# Refining a Minibinder on a DUF3710 Domain, One Swap at a Time

The target is a DUF3710 domain-containing protein from Glycomycetaceae, and the binder is a 92-residue minibinder.

Target sequence: MFKRRRGSKKQRPAEGAVLDSLAESGETYEREATEGPYDAADAPEDGIRRIDLGAIRLPVPKGVGFQAQTDAKGNISQVLLTTGSSALQLLVRAAPRSEGIWPEIREELTTTVAGQGGQVEEVEGRWGTELIAKVATKKGANTVRFCGVDGPRWFVQATFQGQRALDEDAAPELDEALRDLVIDRGSIAMPVREPLPLKLPPKMAEEAAARIAQRKAEGGDGSRAIIAAGDTPRPQVRRKPSPRPKR

Starting binder sequence: QVSSEITRKMEKLLQRLQQLIQSKDSEDKRKIFEEVQDEVEEVMSEISRERGGDDDDESGFVFFSNDDDDDVGKRAMYLYFLLVYYLIFNSN

Predicted complex (target, then binder):
Amino acid sequence: MFKRRRGSKKQRPAEGAVLDSLAESGETYEREATEGPYDAADAPEDGIRRIDLGAIRLPVPKGVGFQAQTDAKGNISQVLLTTGSSALQLLVRAAPRSEGIWPEIREELTTTVAGQGGQVEEVEGRWGTELIAKVATKKGANTVRFCGVDGPRWFVQATFQGQRALDEDAAPELDEALRDLVIDRGSIAMPVREPLPLKLPPKMAEEAAARIAQRKAEGGDGSRAIIAAGDTPRPQVRRKPSPRPKR
Amino acid sequence: QVSSEITRKMEKLLQRLQQLIQSKDSEDKRKIFEEVQDEVEEVMSEISRERGGDDDDESGFVFFSNDDDDDVGKRAMYLYFLLVYYLIFNSN
Repeated sequence: MFKRRRGSKKQRPAEGAVLDSLAESGETYEREATEGPYDAADAPEDGIRRIDLGAIRLPVPKGVGFQAQTDAKGNISQVLLTTGSSALQLLVRAAPRSEGIWPEIREELTTTVAGQGGQVEEVEGRWGTELIAKVATKKGANTVRFCGVDGPRWFVQATFQGQRALDEDAAPELDEALRDLVIDRGSIAMPVREPLPLKLPPKMAEEAAARIAQRKAEGGDGSRAIIAAGDTPRPQVRRKPSPRPKR
Repeated sequence: QVSSEITRKMEKLLQRLQQLIQSKDSEDKRKIFEEVQDEVEEVMSEISRERGGDDDDESGFVFFSNDDDDDVGKRAMYLYFLLVYYLIFNSN
């Protein structure tokens, strides 16, 4: 017997009764969170312009700078948003849908910071349980605030430094960006905790490649003279040219 | 995991970046920032070599901003973040 699964259409929760059954205490923040980070399936049509970085759509509020560490092809390894007083790093990873991983990640971060001789305090902040880490250097203390948001098959680690690590109200535009962030996890299976793939849009990638190439050419001015003259042969590195003359 | 010499270089760079973040004089600020950025890039390359990293490191730092004011300050804040983050996660 072959039957069409009409019941599958009933999985879409559209009734208030379904929402009420999910809300054991009447607080299903994630279900009613009209604030992000959003899963792409639940993202509102809010008219906010976002940069499409593949697995995320990143809003950049006025007064906020977007910085990335990227290769010449535009593959992104680091995403930061900055103001003149604060920075926010975004790390986005694959995660199980049914369980949050932020508690485990907090424990690992605590261990890592303690291993560096730092101190960690758990606090309740704007993003739930947060970690305030203080790491001393010989020149002073540095404060880092770790926040985490669990979503369906994804996890966002939001790390603040600067004034926002010390004062929850210091950089509201950074919290605005995190609140409006959209995560497009996609359907491809990934190992838990694997970074989601991020890539610059083609035009931005072209600009990035040009800037990277320009800076490398400028940094090599003295090295060019050394290389052209048949000066000291380059050390044998594994394909990594080392034109750093120590002379 | 990095040498104590590299860690010492990072700590000096952090001080210079903090001064740039706090500075109001923009005339020399860009030149100083570009020198600091070059040193950060050299330190990151040196770290890659010590960890057996390869030469496929095509990466670089790229900055995009919605406004031009305080661009050096935002860039300095970015590099400051990266160095502190690195000291937490990669110095042992």

The structures and binding outcomes here are all in silico predictions, based on how a model judges the interface; none is a measurement.

## Helix 3: L87, Y85 and Y80

The first mutant carries L87->F, a swap on the binder's helix 3. Predicted binding is essentially unchanged, so the working design stays as it is. L87 has only slight contact with the target's Q116 and T137, while F87 rests more firmly against T137. The larger aromatic ring probably finds little extra surface to cover here.

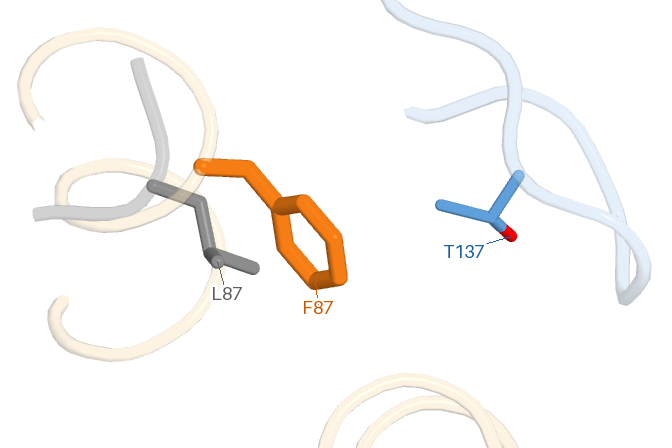
Close-up of L87->F, with the old side chain in gray, the new one in orange and the target's T137 in blue. Dashes in these pictures mark polar contacts in a single prediction; the discussion ignores those that don't recur across predictions.

Next comes Y85->L, also on helix 3. The calculation sees no real difference, and Y85 is kept. The tyrosine lies against the target's Q89; the leucine keeps that contact and adds Q161. Elsewhere, binder K74 loses its hydrogen bond to the backbone of target G63. Since leucine has no ring or hydroxyl, neither seems essential at this position.

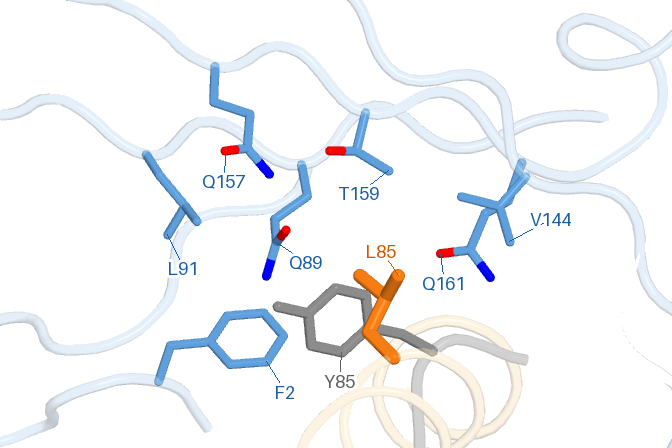
Close-up of Y85->L, with target residues including Q89, V144, T159 and Q161.

The third mutant, Y80->S, shortens another helix 3 tyrosine. It ranks level with the working design, which does not change. Y80 hydrogen-bonds to the target's N142, whereas S80 has only marginal contact with Q161. Losing the bond without a predicted penalty suggests that it contributes little on balance.

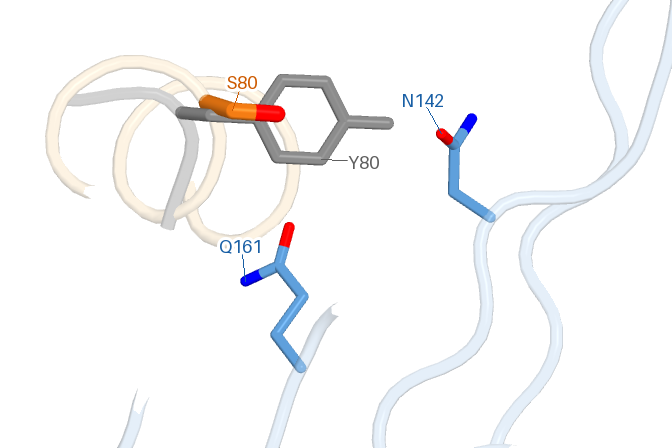
Close-up of Y80->S, with the target's N142 and Q161.

## Helix 2 and helix 3: Q37, E41, I88 and M77

One mutant now combines two swaps, Q37->S on helix 2 and I88->H on helix 3. Predicted binding is weaker, and neither swap is carried forward. Q37 has only a light contact with the target's R215, and S37 has none. I88 sits against the target's V135 and V144; H88 keeps V135, hydrogen-bonds to N142 and makes a backbone hydrogen bond to Q116. Polar histidine may suit the valines less well than isoleucine does, but the pair cannot show which swap does the harm.

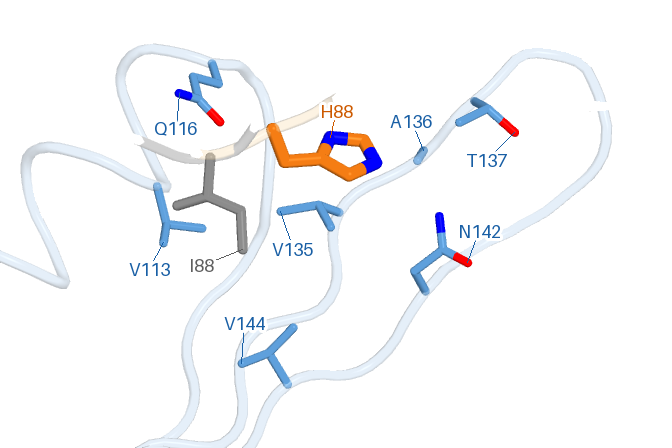
Close-up of I88->H, with target residues including Q116, V135, N142 and V144.

M77->I is a single swap on helix 3. The calculation disfavors it, so M77 stays. The methionine touches a broad patch of the target: T82, S85, S86, A87, Q161 and G162. I77 keeps only a faint contact with G84. Both side chains are hydrophobic, so the difference may lie in methionine's longer, unbranched shape.

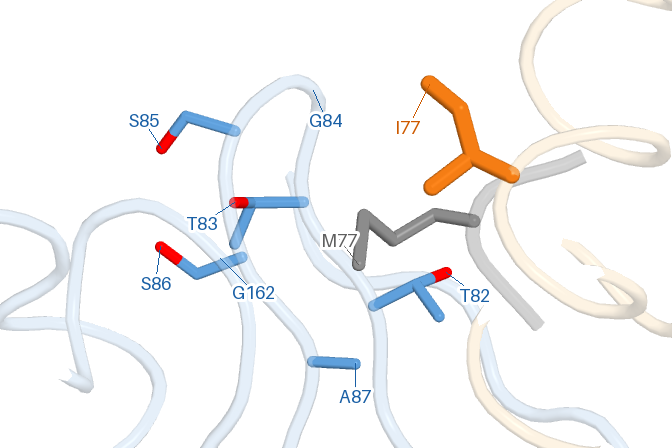
Close-up of M77->I, with target residues including T82, G84, S86, A87 and G162.

The next mutant joins M77->R to I88->M, both on helix 3. It is predicted to bind more weakly than the working design, which is retained. R77 contacts G84 and hydrogen-bonds to its backbone, but gives up the methionine's wider patch. M88, by contrast, keeps V135 and V144 and adds the target's F146. A charged side chain may be a poor substitute for the hydrophobic methionine, though the two swaps are not separated here.

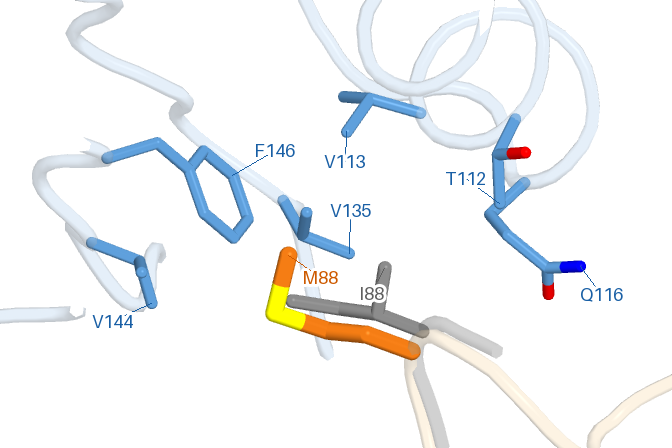
Close-up of I88->M, with target residues including Q116, V135, V144 and F146.

On helix 2, Q37->F and E41->Y are made together. Predicted binding is again weaker, and both original residues remain. F37 makes no lasting contact with the target. E41 forms a salt bridge with the target's R215; Y41 instead touches S223 and hydrogen-bonds to its backbone. Giving up the attraction between opposite charges may contribute, but the result belongs to the pair.

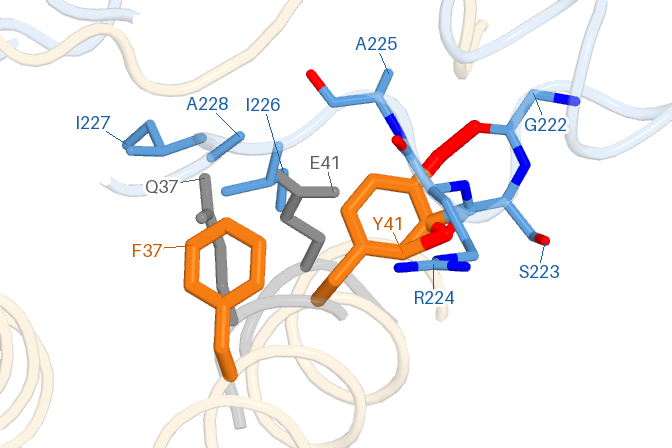
Close-up of Q37->F/E41->Y, with target residues including S223, R224, I226 and I227.

## The aromatic residues of helix 3: F81 and F89

F81->Y adds a hydroxyl group to a helix 3 phenylalanine. Predicted binding holds steady, and the working design keeps F81. The phenylalanine touches the target's L80, A87, Q89, T159 and Q161, and its backbone hydrogen-bonds to Q161. Y81 keeps A87, Q161 and the backbone bond, adds G162 and loses the rest. Keeping an aromatic ring may be what makes this swap tolerable.

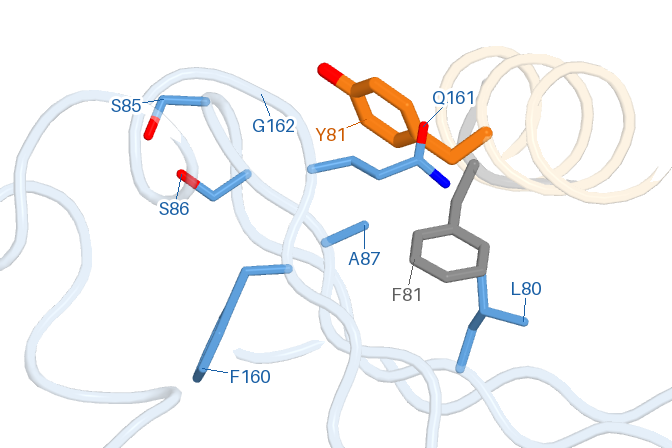
Close-up of F81->Y, with target residues including L80, A87, Q161 and G162.

F89->Q, near the end of helix 3, replaces an aromatic side chain with a polar one. The mutant is disfavored by the calculation, and F89 stays. F89 lies against the target's L109, T112 and F146, but Q89 has only a trace of contact with L109. A new salt bridge between binder E34 and target R215 does not rescue the prediction. Glutamine is probably too polar to replace phenylalanine beside L109 and F146.

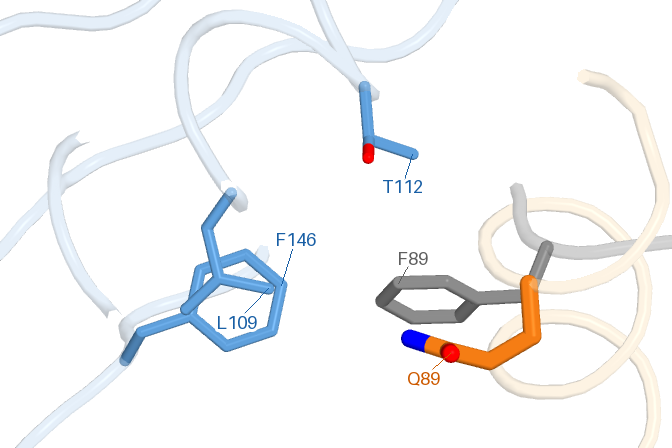
Close-up of F89->Q, with the target's L109, T112 and F146.

## Helix 3 again: M77 and F81

M77->K and Y85->N are tried in one mutant. Its predicted binding is weaker, and the working design does not change. K77 hydrogen-bonds to the backbone of target G84 but loses the methionine's other contacts. N85 still touches the target's Q89 and now hydrogen-bonds to it. The charged lysine is the likelier problem, since it gives up so much hydrophobic contact, but the pair leaves this unproven.

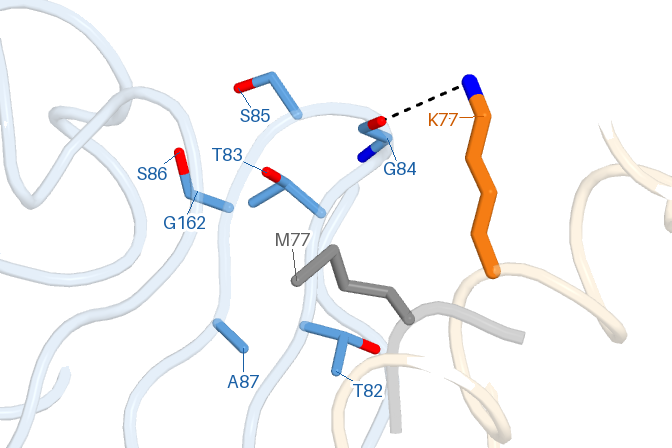
Close-up of M77->K, with target residues including T82, G84, S86, A87 and G162.

M77->A tests the same position alone. Once more the calculation prefers the methionine, which is kept. A77 makes no steady contact with the target, and the neighboring F81 loses its contacts with L80 and Q89. Alanine is hydrophobic but small, probably too small to fill the methionine's place.

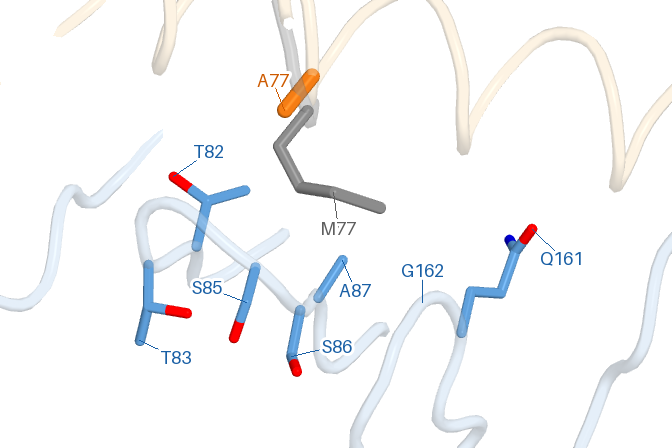
Close-up of M77->A, with target residues including T82, S85, S86, A87 and Q161.

F81->L exchanges the aromatic ring for a branched aliphatic chain. Predicted binding is far weaker, and F81 is retained. L81 still touches the target's L80, A87 and Q161, but loses Q89, T159 and the backbone hydrogen bond to Q161. Y81 also loses Q89 and T159 without a predicted cost, so those contacts alone do not explain the drop. What tyrosine keeps and leucine lacks is the aromatic ring and the backbone bond, and either may matter.

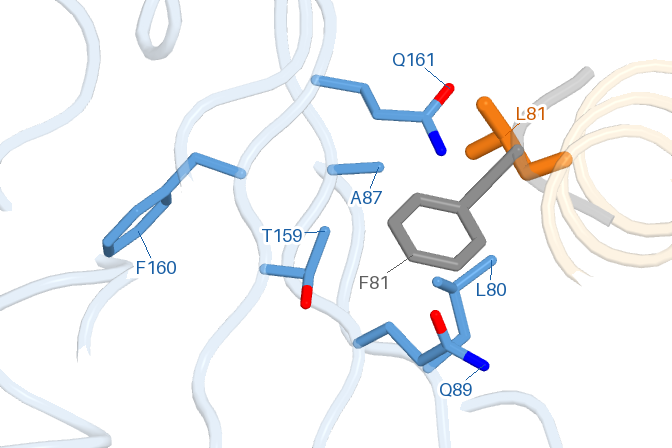
Close-up of F81->L, with target residues including L80, A87, Q89, T159 and Q161.

## Helix 3 and strand 1: L82, F64, I88 and beyond

L82->Q puts a polar side chain on helix 3. Predicted binding is stronger, so the swap is carried forward and Q82 joins the working design. L82 has no steady contact with the target, whereas Q82 hydrogen-bonds to the target's Q78. A polar side chain can pair with Q78 in a way that leucine cannot, which plausibly accounts for the gain.

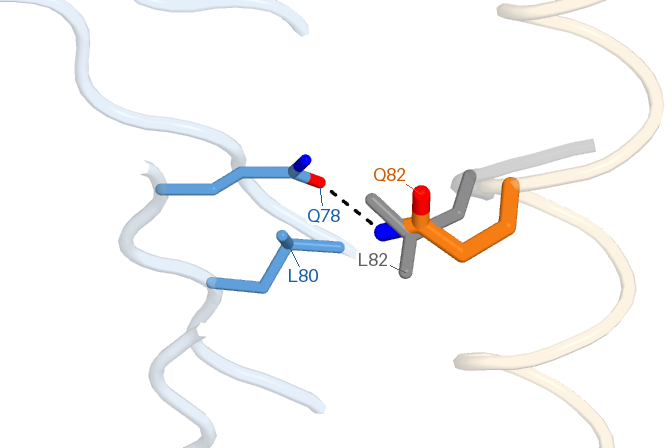
Close-up of L82->Q, with the target's Q78 and L80.

The next mutant, built on Q82, pairs F64->A on strand 1 with I88->A on helix 3. The calculation favors it over the working design, and both swaps are carried forward. A64 keeps the backbone-to-backbone hydrogen bond with the target's F66 and exchanges contact with M204 for contact with A229. A88 keeps V135 but loses V144. Nearby, binder E58 gains a salt bridge with target K216. Smaller side chains may let the strand region settle better, but the gain cannot be assigned to either swap.

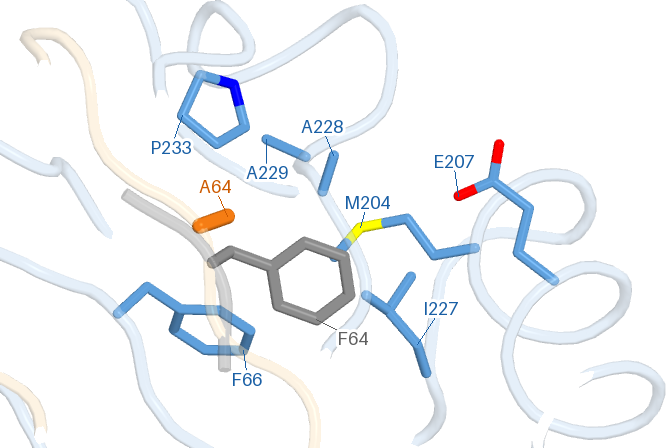
Close-up of F64->A, with target residues including F66, M204, I227 and A229.

M77->R/Y85->G brings two helix 3 swaps to the updated working design. Predicted binding is far weaker, and neither is accepted. R77 again hydrogen-bonds to the backbone of target G84 while losing T82, S85, S86 and A87. G85 drops the slight contacts that Y85 has with Q89 and Q161. Elsewhere, binder Q18 loses its hydrogen bond to target N142. Putting a charge in place of a hydrophobic side chain is a likely factor, but the share due to glycine is unknown.

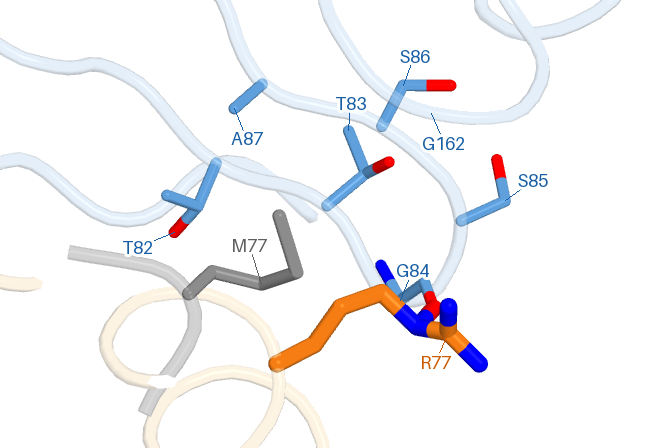
Close-up of M77->R, with target residues including T82, G84, S85, S86 and A87.

## The final design and what this target wants

The best design overall is the starting binder with L82->Q, F64->A and I88->A. It is predicted to bind better than the start.

Final binder sequence: QVSSEITRKMEKLLQRLQQLIQSKDSEDKRKIFEEVQDEVEEVMSEISRERGGDDDDESGFVFASNDDDDDVGKRAMYLYFQLVYYLAFNSN

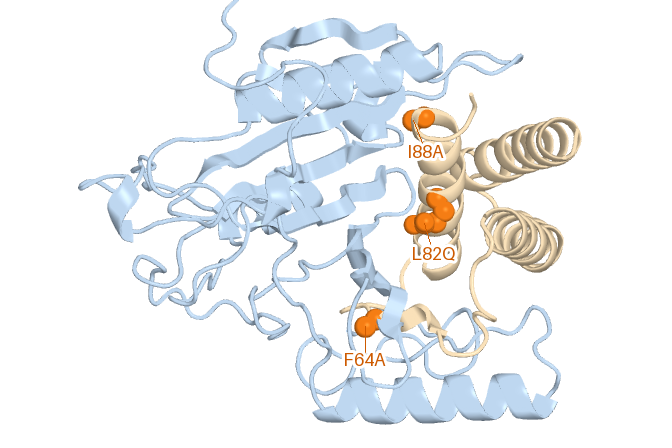
The whole final complex, with the target in pale blue, the binder in pale orange and the side chains that differ from the start as orange spheres.

The predictions favor a binder that holds this target mainly through helix 3, with strand 1 alongside. Position 77 wants methionine: isoleucine and alanine each weaken predicted binding on their own, and every mutant with lysine or arginine there does worse too. Position 81 wants an aromatic side chain, since tyrosine matches phenylalanine but leucine falls far behind. Position 89 favors phenylalanine over polar glutamine beside the target's L109 and F146.

Position 82 favors a polar glutamine that can reach the target's Q78. On strand 1, backbone hydrogen bonds link G60, V62 and A64 to the target's T70, A68 and F66, and alanine at 64 is compatible with that pairing. Alanine at 88 also appears in the best design, although its separate effect is untested. Keeping E41 on helix 2 is a reasonable but unproven choice, because its only replacement was tested alongside another swap.

Positions 80, 85 and 87 look more forgiving, at least toward the single swaps tried. The clearest things to avoid are a shortened or charged side chain at 77, the loss of the aromatic ring at 81 and a polar replacement at 89. A new hydrogen bond is no guarantee of a better prediction: those gained at 77 come with the loss of a much broader contact.